Side-chain changes in a nanobody designed against the ribonuclease P protein component

The target is the ribonuclease P protein component from Peptostreptococcaceae: MDFEMLKKDKEFKYLYSRGKSFANKKLVMYYTYTKSDVPKIGISVSKKVGKAITRNYLRRIIKENLRNRQDLKKNINMIIIVRVGADDLDYRSMGKSLSHLFNKCKLTVNNKGDE

The starting nanobody, numbered sequentially along its chain, is: EVQLVESGGGLVQPGGSLRLSCAASGRTFSVYALAWYRQAPGKGRELVAGISVIGITSYADSVKGRFTISRDNAKNTLYLQMNSLRPEDTAVYYCVASQEMRVRGGLIEPEGEPYWGQGTLVTVSS

Folding the sequences together gives this model.
């Protein structure tokens, strides 16, 4: 899907201070609904997770997973935080972990439960 | 599923200190946002302190500078260090956990269907 990156410190602070969050063993997601139809996505990978090469790889596979799916609501902004101990994720396992967050928080569209 | 058991409550004089513990069993503790609530006699429950899954803390104004919330994910334990205790701190203290949380009024609030402990009584009396 198309999305913009969160860039401004204000936008991160807003999500941390006003957003909802959900956590699994690998990731934490902060999110909020917006009036925009273009999602803004922030990605945070602490230095404790690994070396710069590893952190950049994890950011890249998160972005690719989000670009390669079309089933997310567009009126959301989110931050994805990679937890310590999640440096073993690859493209496919990252996709599963992201889907767990999105399903639990009801951020997908075209669900049969939309009626 | 998680079960929460508080301990460390008791009788203490004003100005004293107590350390509350909340032991968790069942699922991995590290996925939970955690909080301490308290309920004084004849009053509703109030949020005292919260801590996120990533260690961000928050405190009610009435306890700032006196209470410290902390977590040890390796021991599946939440703590509340209570210093400079006052008679108005007398309450049953509850440990609360949820995978969902919201920040409201600057306070980390577990949300969704949180798990609650049974409570531990703290009495501050001269």
């Amino acid at each position: 899907m198309d999305f913009e990156m969160l860039k401004k410190d204000k936008e991160f602070k807003y999500l941390y201070s006003r957003g909802k969050s959900f956590a699994n063993k690998k990731l934490v997601m902060y999110y909020t609904y917006t009036k925009s139809d273009v999602p803004k996505i922030g990605i945070s990978v602490s230095k404790k997770v690994g070396k710069a090469i590893t952190r950049n790889y994890l950011r890249r596979i998160i972005k690719e997973n989000l670009r390669n799916r079309q089933d997310l609501k567009k009126n959301i902004n989110m931050i994805i935080i990679v937890r310590v101990g999640a440096d073993d994720l690859d493209y496919r396992s990252m996709g599963k972990s992201l889907s767990h967050l999105f399903n639990k928080c009801k951020l997908t569209v075209n669900n049969k439960g939309d009626e | 599923e998680v079960q929460l058991v508080e301990s460390g409550g008791g009788l203490v004089q004003p100005g004293g200190s107590l350390r509350l513990s909340c032991a968790a069993s069942g699922r991995t503790f590290s996925v939970y946002a955690l909080a301490w609530y308290r309920q004084a006699p004849g009053k509703g429950r109030e949020l005292v302190a919260g801590i996120s899954v990533i260690g961000i803390t928050s405190y009610a104004d009435s306890v700032k500078g006196r209470f410290t919330i902390s977590r040890d994910n390796a021991k599946n334990t939440l703590y509340l260090q209570m210093n400079s205790l006052r008679p108005e701190d007398t309450a049953v203290y509850y440990c609360v956990a949820s995978q969902e949380m919201r920040v409201r009024g600057g306070l980390i609030e577990p949300e969704g269907e949180p798990y609650w402990g049974q409570g531990t009584l703290v009495t501050v009396s001269s």

None of these nanobodies has been made or assayed, and all structures and effects on binding are predictions.

1. The first variant changes V to Y at position 103, in CDR3, and performs on a par with the starting design in silico. The valine rests against S17 in a target helix, and the longer tyrosine reaches both S17 and its neighbour R18. The wider contact brings no evident benefit, so the starting design remains the current lead.

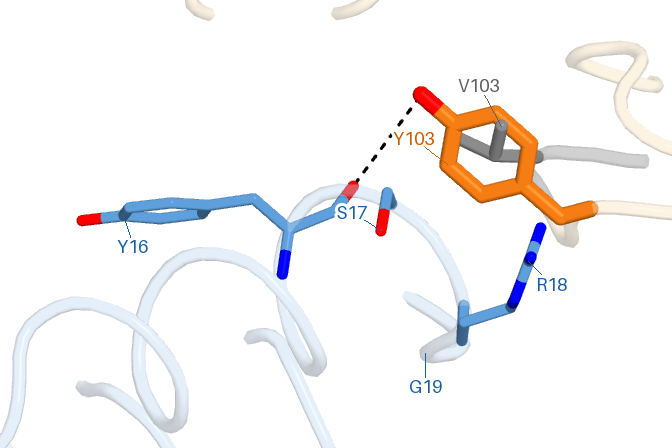
V to Y at position 103, with the old side chain in gray, the new one in orange and target residues Y16, S17, R18 and G19 in blue. Only one of the repeated predictions is pictured each time, with dashes for its possible hydrogen bonds; the text counts only contacts that most of the models share.

2. Changing V to N at position 53, in CDR2, is predicted to destabilize the complex. The valine sits against A23 and V28, two nonpolar residues on the target's strands, whereas the asparagine variant cannot be placed on the target with confidence. A likely explanation is that a polar amide gives up water here without finding hydrogen-bonding partners in return. V53 stays.

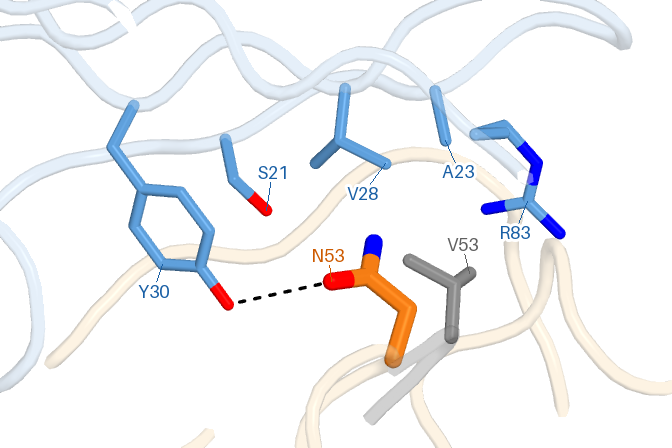
V to N at position 53, beside target residues S21, A23, V28, Y30 and R83.

3. With M to W at position 101, in CDR3, the nanobody underperforms in silico. The methionine forms a main-chain hydrogen bond with the backbone of target S21 and lies against target S21 and Y30. Tryptophan yields no reliable binding mode, perhaps because its large, rigid ring system cannot fit while the two backbones stay paired. The change is dropped.

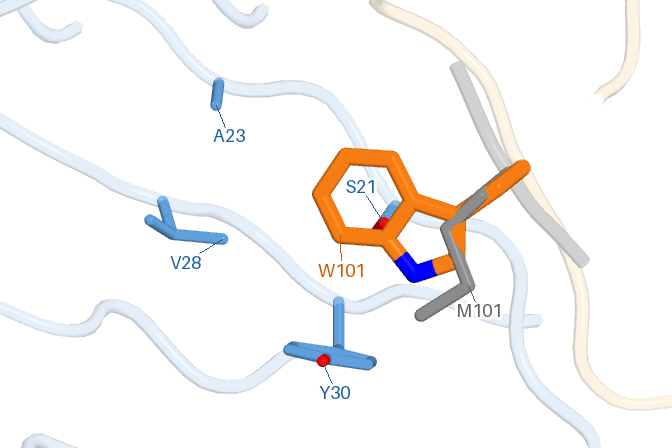
M to W at position 101, with the variant overlaid on the earlier design's pose near target S21, A23, V28 and Y30.

4. The conservative change of I to V at position 54, in CDR2, underperforms the current lead in silico. The isoleucine only grazes V28, Y30 and I81 on the target's strands, yet removing one methylene group leaves the nanobody's placement uncertain. The longer side chain may be needed to reach this hydrophobic patch, although such light contacts offer only a partial explanation. I54 is retained.

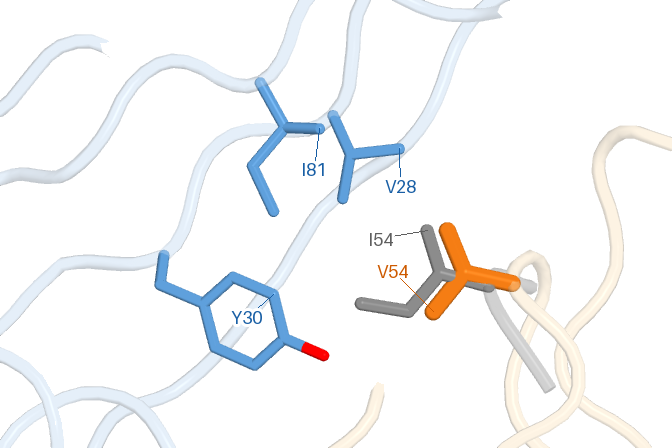
I to V at position 54, shown with target V28, Y30 and I81.

5. In CDR1, V to A at position 31 is predicted to destabilize the complex. The valine leans on target loop residues N24 and K25, and with alanine no dependable arrangement of the two proteins emerges. Even polar residues offer carbon atoms to pack against, and a lone methyl group probably covers too little of that surface. The current lead keeps V31.

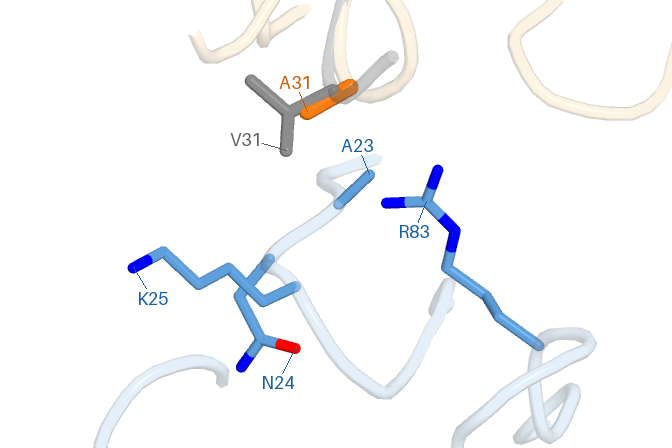
V to A at position 31, near target A23, N24, K25 and R83.

6. A variant carrying Q to F at position 99, in CDR3, underperforms in silico. The glutamine lies against target F22 and hydrogen-bonds to the backbone of target A23. Phenylalanine could in principle stack with another aromatic ring, but the variant has no trustworthy docked structure. Its side chain cannot replace the amide's hydrogen bond, a plausible reason for the loss, and the change is discarded.

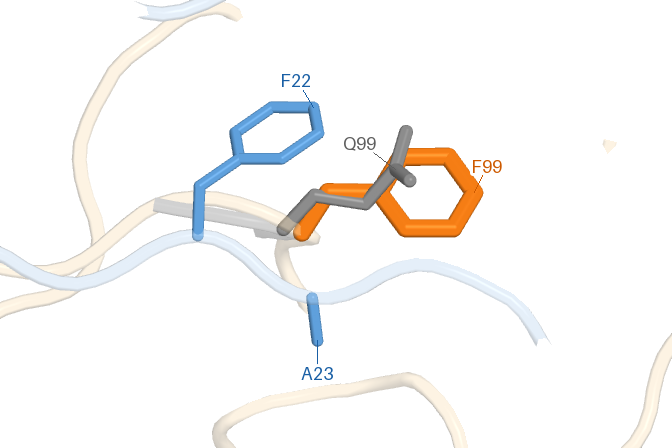
Q to F at position 99, alongside target F22 and A23.

7. At the same site, Q to L at position 99 is predicted to destabilize the complex. Leucine is much closer to glutamine in size, yet the contacts with target F22 and A23 again give way to an uncertain placement. That aromatic and aliphatic replacements both fare poorly points to the missing polar group more than to bulk. The starting design is still the current lead.

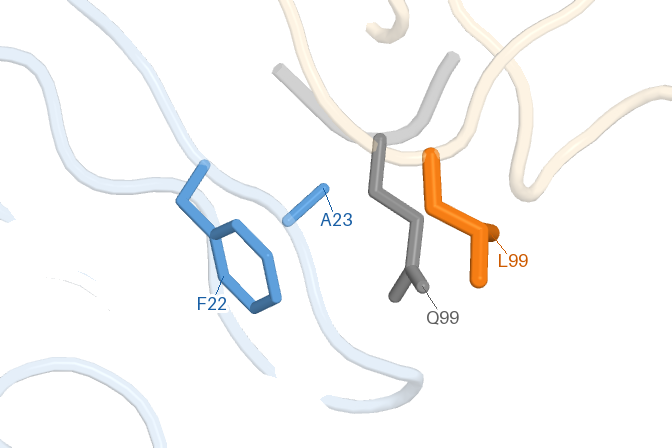
Q to L at position 99, with target F22 and A23.

8. Changing M to H at position 101 is predicted to stabilize the complex. Histidine preserves the backbone pairing with target S21 and touches target S21 and Y30, just as methionine does. It is more polar and less flexible, but the unchanged contacts do not reveal why it is preferred. This variant becomes the current lead.

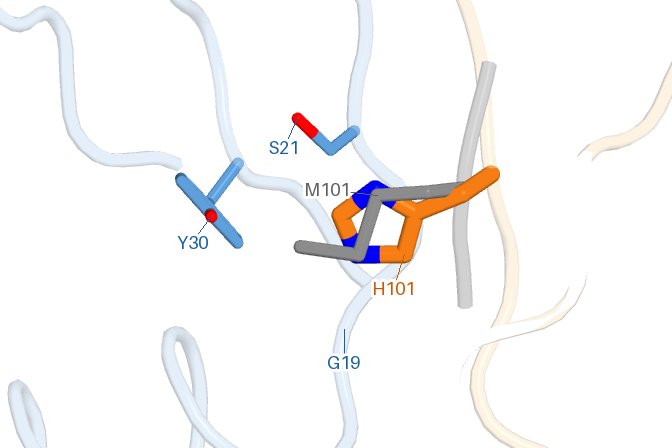
M to H at position 101, beside target G19, S21 and Y30.

9. The variant with H to A at position 101 outperforms the current lead in silico. Alanine gives up the packing against target S21 and Y30 but keeps the main-chain hydrogen bond to S21. Meanwhile the nanobody's R102 settles against target K20, which brings two positive charges close together. Position 101 thus seems to contribute mainly through its backbone, and a small side chain may let the loop lie closer to the target strand. A101 is carried forward.

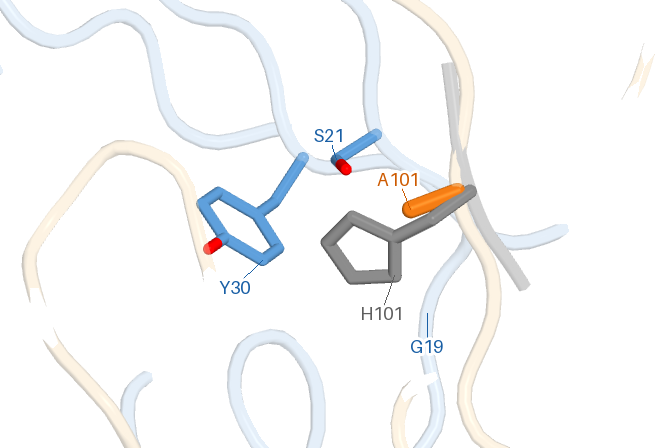
H to A at position 101, shown with target G19, S21 and Y30.

10. Repeated on the A101 background, V to Y at position 103 underperforms in silico. Both side chains rest on target S17, and the tyrosine no longer reaches target R18 as it does in the first variant. The ring appears to add bulk without adding contact, and V103 stays. A change that is neutral in one design can therefore be costly once a nearby residue differs.

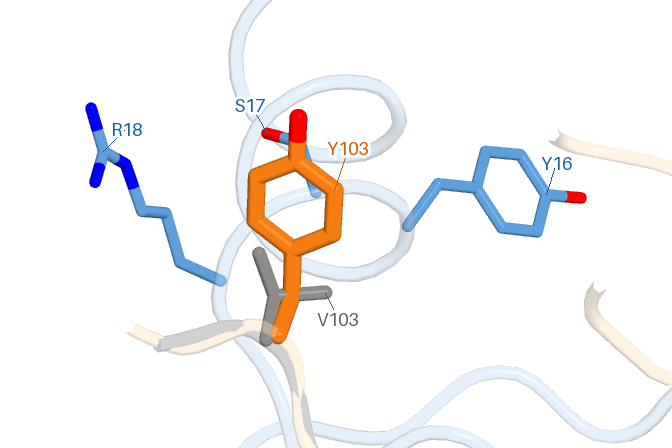
V to Y at position 103, near target Y16, S17 and R18.

11. In CDR3, R to H at position 102 is predicted to stabilize the complex. Arginine touches target K20 at the price of facing a like charge. Histidine, which is mostly neutral, keeps that contact and adds a hydrogen bond to the backbone of target R18. The nanobody's V103 also gains packing against target R18 and a backbone pairing with target G19. Relief of repulsion and the new bonds probably both contribute, and H102 joins the current lead.

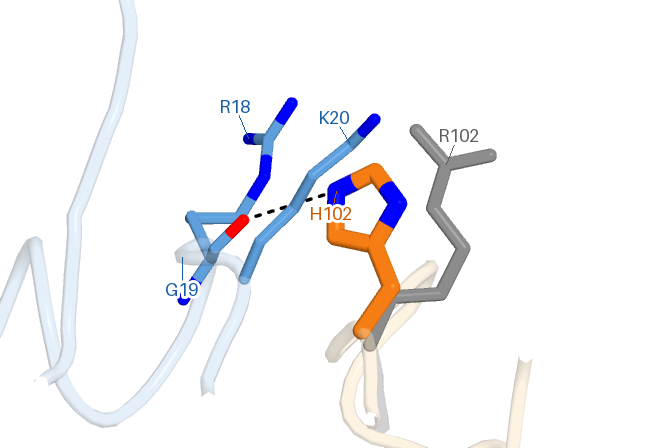
R to H at position 102, beside target R18, G19 and K20.

12. With H to W at position 102, the nanobody underperforms in silico by a wide margin. Tryptophan retains both the hydrogen bond to the target's R18 backbone and the contact with its K20, so the contacts leave this large loss unexplained. The bulkier ring may strain the loop, and removing the positive charge is evidently not all that matters here. H102 is kept.

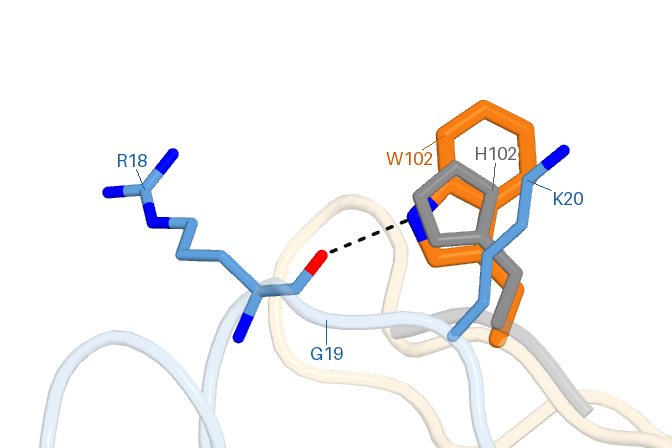
H to W at position 102, with target R18, G19 and K20.

13. Changing A to N at position 101 is predicted to destabilize the complex. The main-chain bond to target S21 survives, but a backbone pairing that the current lead makes between its Q99 and target A23 disappears. The larger side chain may shift the loop enough to loosen it two residues away, consistent with a preference for a small residue here. A101 remains.

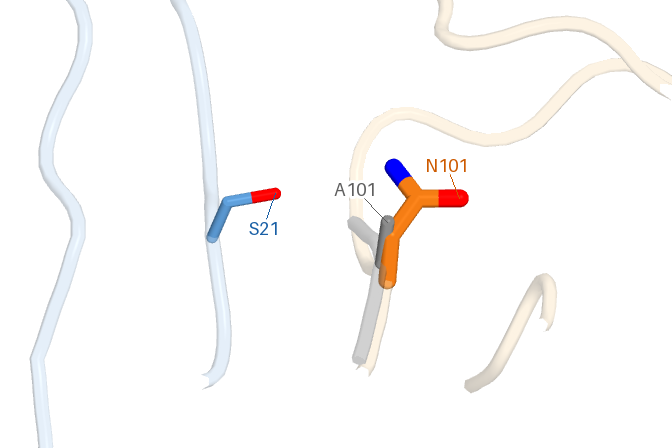
A to N at position 101, next to target S21.

14. Further along CDR3, E to D at position 111 underperforms in silico. The glutamate only brushes target K20, and the shorter aspartate makes no persistent contact with the target. The effects spread: the nanobody's H102 loses its hydrogen bond to target R18 and its packing against K20, while its V103 loses the backbone pairing with target G19. Since the charge is unchanged, the reach of glutamate seems to help position the loop or the lysine. E111 is retained.

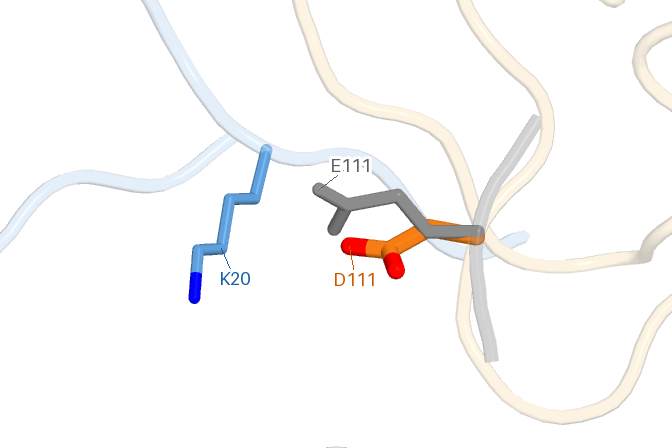
E to D at position 111, shown with target K20.

15. The variant carrying E to Y at position 100, in CDR3, outperforms the current lead in silico. Glutamate lies against target F22 alone. Tyrosine keeps that contact, extends to K104 in a target helix and hydrogen-bonds to its backbone. The ring probably suits the phenylalanine and the lysine's hydrocarbon stem better than a carboxylate does, while the hydroxyl can supply a polar anchor. Y100 is carried forward with A101 and H102.

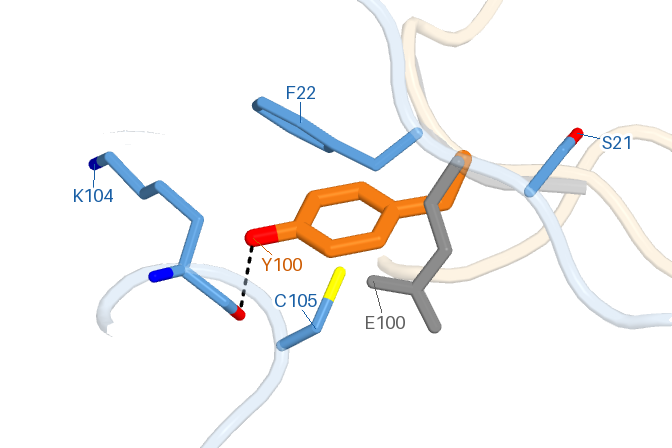
E to Y at position 100, among target S21, F22, K104 and C105.

16. In CDR1, T to N at position 28 leaves the predicted stability of the complex essentially unchanged. The threonine makes only glancing contact with target K25, whereas asparagine forms a hydrogen bond to it. A bond to a flexible loop lysine may do little more than replace bonds to water. The current lead keeps T28.

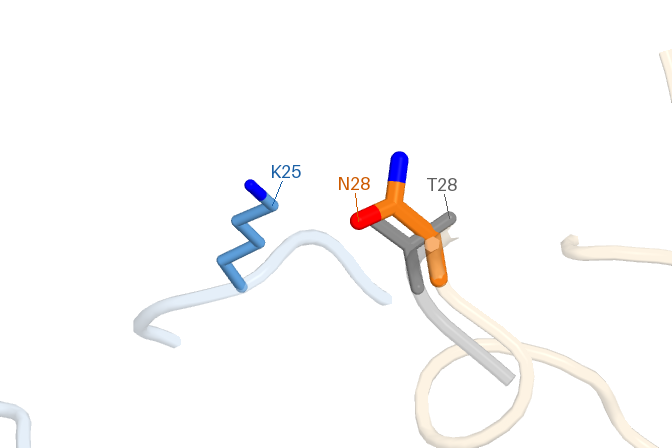
T to N at position 28, beside target K25.

17. Changing S to V at position 52, in CDR2, gives a variant that underperforms in silico. Both residues merely skim target Y30, so the interface contacts do not account for the difference. The branched, nonpolar valine might disturb the loop that presents the nanobody's V53 and I54. The change is not adopted.

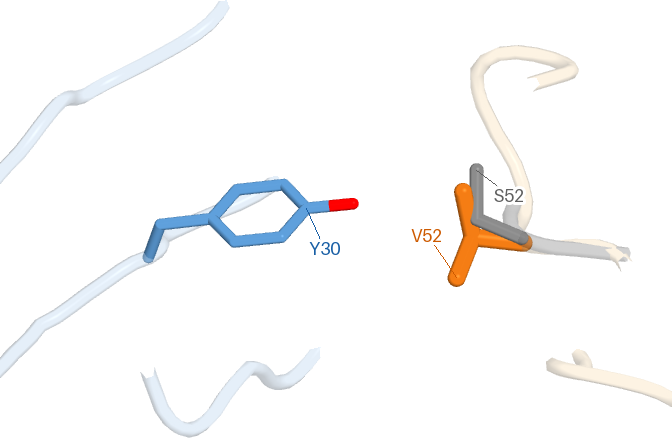
S to V at position 52, near target Y30.

18. The change of Q to M at position 99 is predicted to destabilize the complex severely. Methionine still lies against target F22 and keeps the backbone pairing with target A23, but the additional hydrogen bond from the glutamine side chain to that backbone is gone. Because length and packing are largely preserved, this variant gives the clearest indication that the amide matters, in agreement with the phenylalanine and leucine variants. Q99 stays.

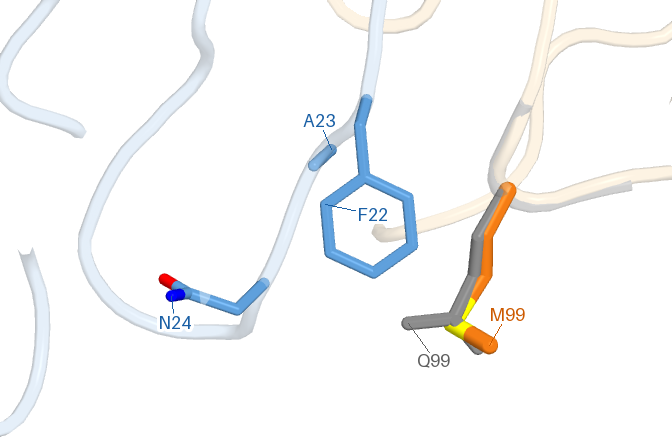
Q to M at position 99, with target F22, A23 and N24.

The best design overall is variant 15, which far outperforms the starting nanobody in silico and has a confidently modelled interface. It differs from the start by E to Y at position 100, M to A at position 101 and R to H at position 102.

Its sequence is: EVQLVESGGGLVQPGGSLRLSCAASGRTFSVYALAWYRQAPGKGRELVAGISVIGITSYADSVKGRFTISRDNAKNTLYLQMNSLRPEDTAVYYCVASQYAHVRGGLIEPEGEPYWGQGTLVTVSS

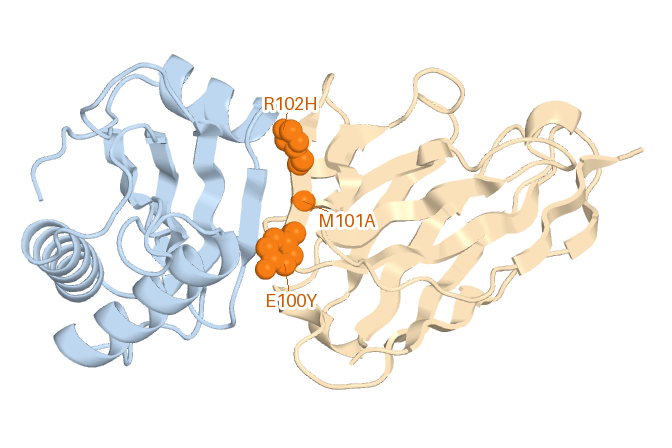
The whole final complex, with the target in pale blue, the nanobody in pale orange and the side chains that differ from the start as orange spheres.

For this target, the predictions favor a CDR3 that runs along the target's backbone, with binder positions 99, 101 and 103 pairing with target A23, S21 and G19. Along that stretch they favor glutamine at 99 for its side-chain hydrogen bond, tyrosine at 100 to span target F22 and K104, a small residue at 101, and histidine at 102 beside target K20. Valine suffices at 103, and glutamate at 111 appears to support the arrangement.

In the other loops, the predictions favor keeping branched hydrophobic residues: V31 against target N24 and K25, V53 against target A23 and V28, and I54 against target Y16, Y30 and I81. In the final model the binder's I56 also rests on target Y16 and its S30 backbone bonds to target R83, although no variant probes either position. The changes to avoid, on this computed evidence, are nonpolar replacements at 99, tryptophan at 101 or 102, arginine facing target K20, a polar amide at 53 or 101, valine at 52, tyrosine at 103, and shorter side chains at 31, 54 or 111, even where the original contact looks slight.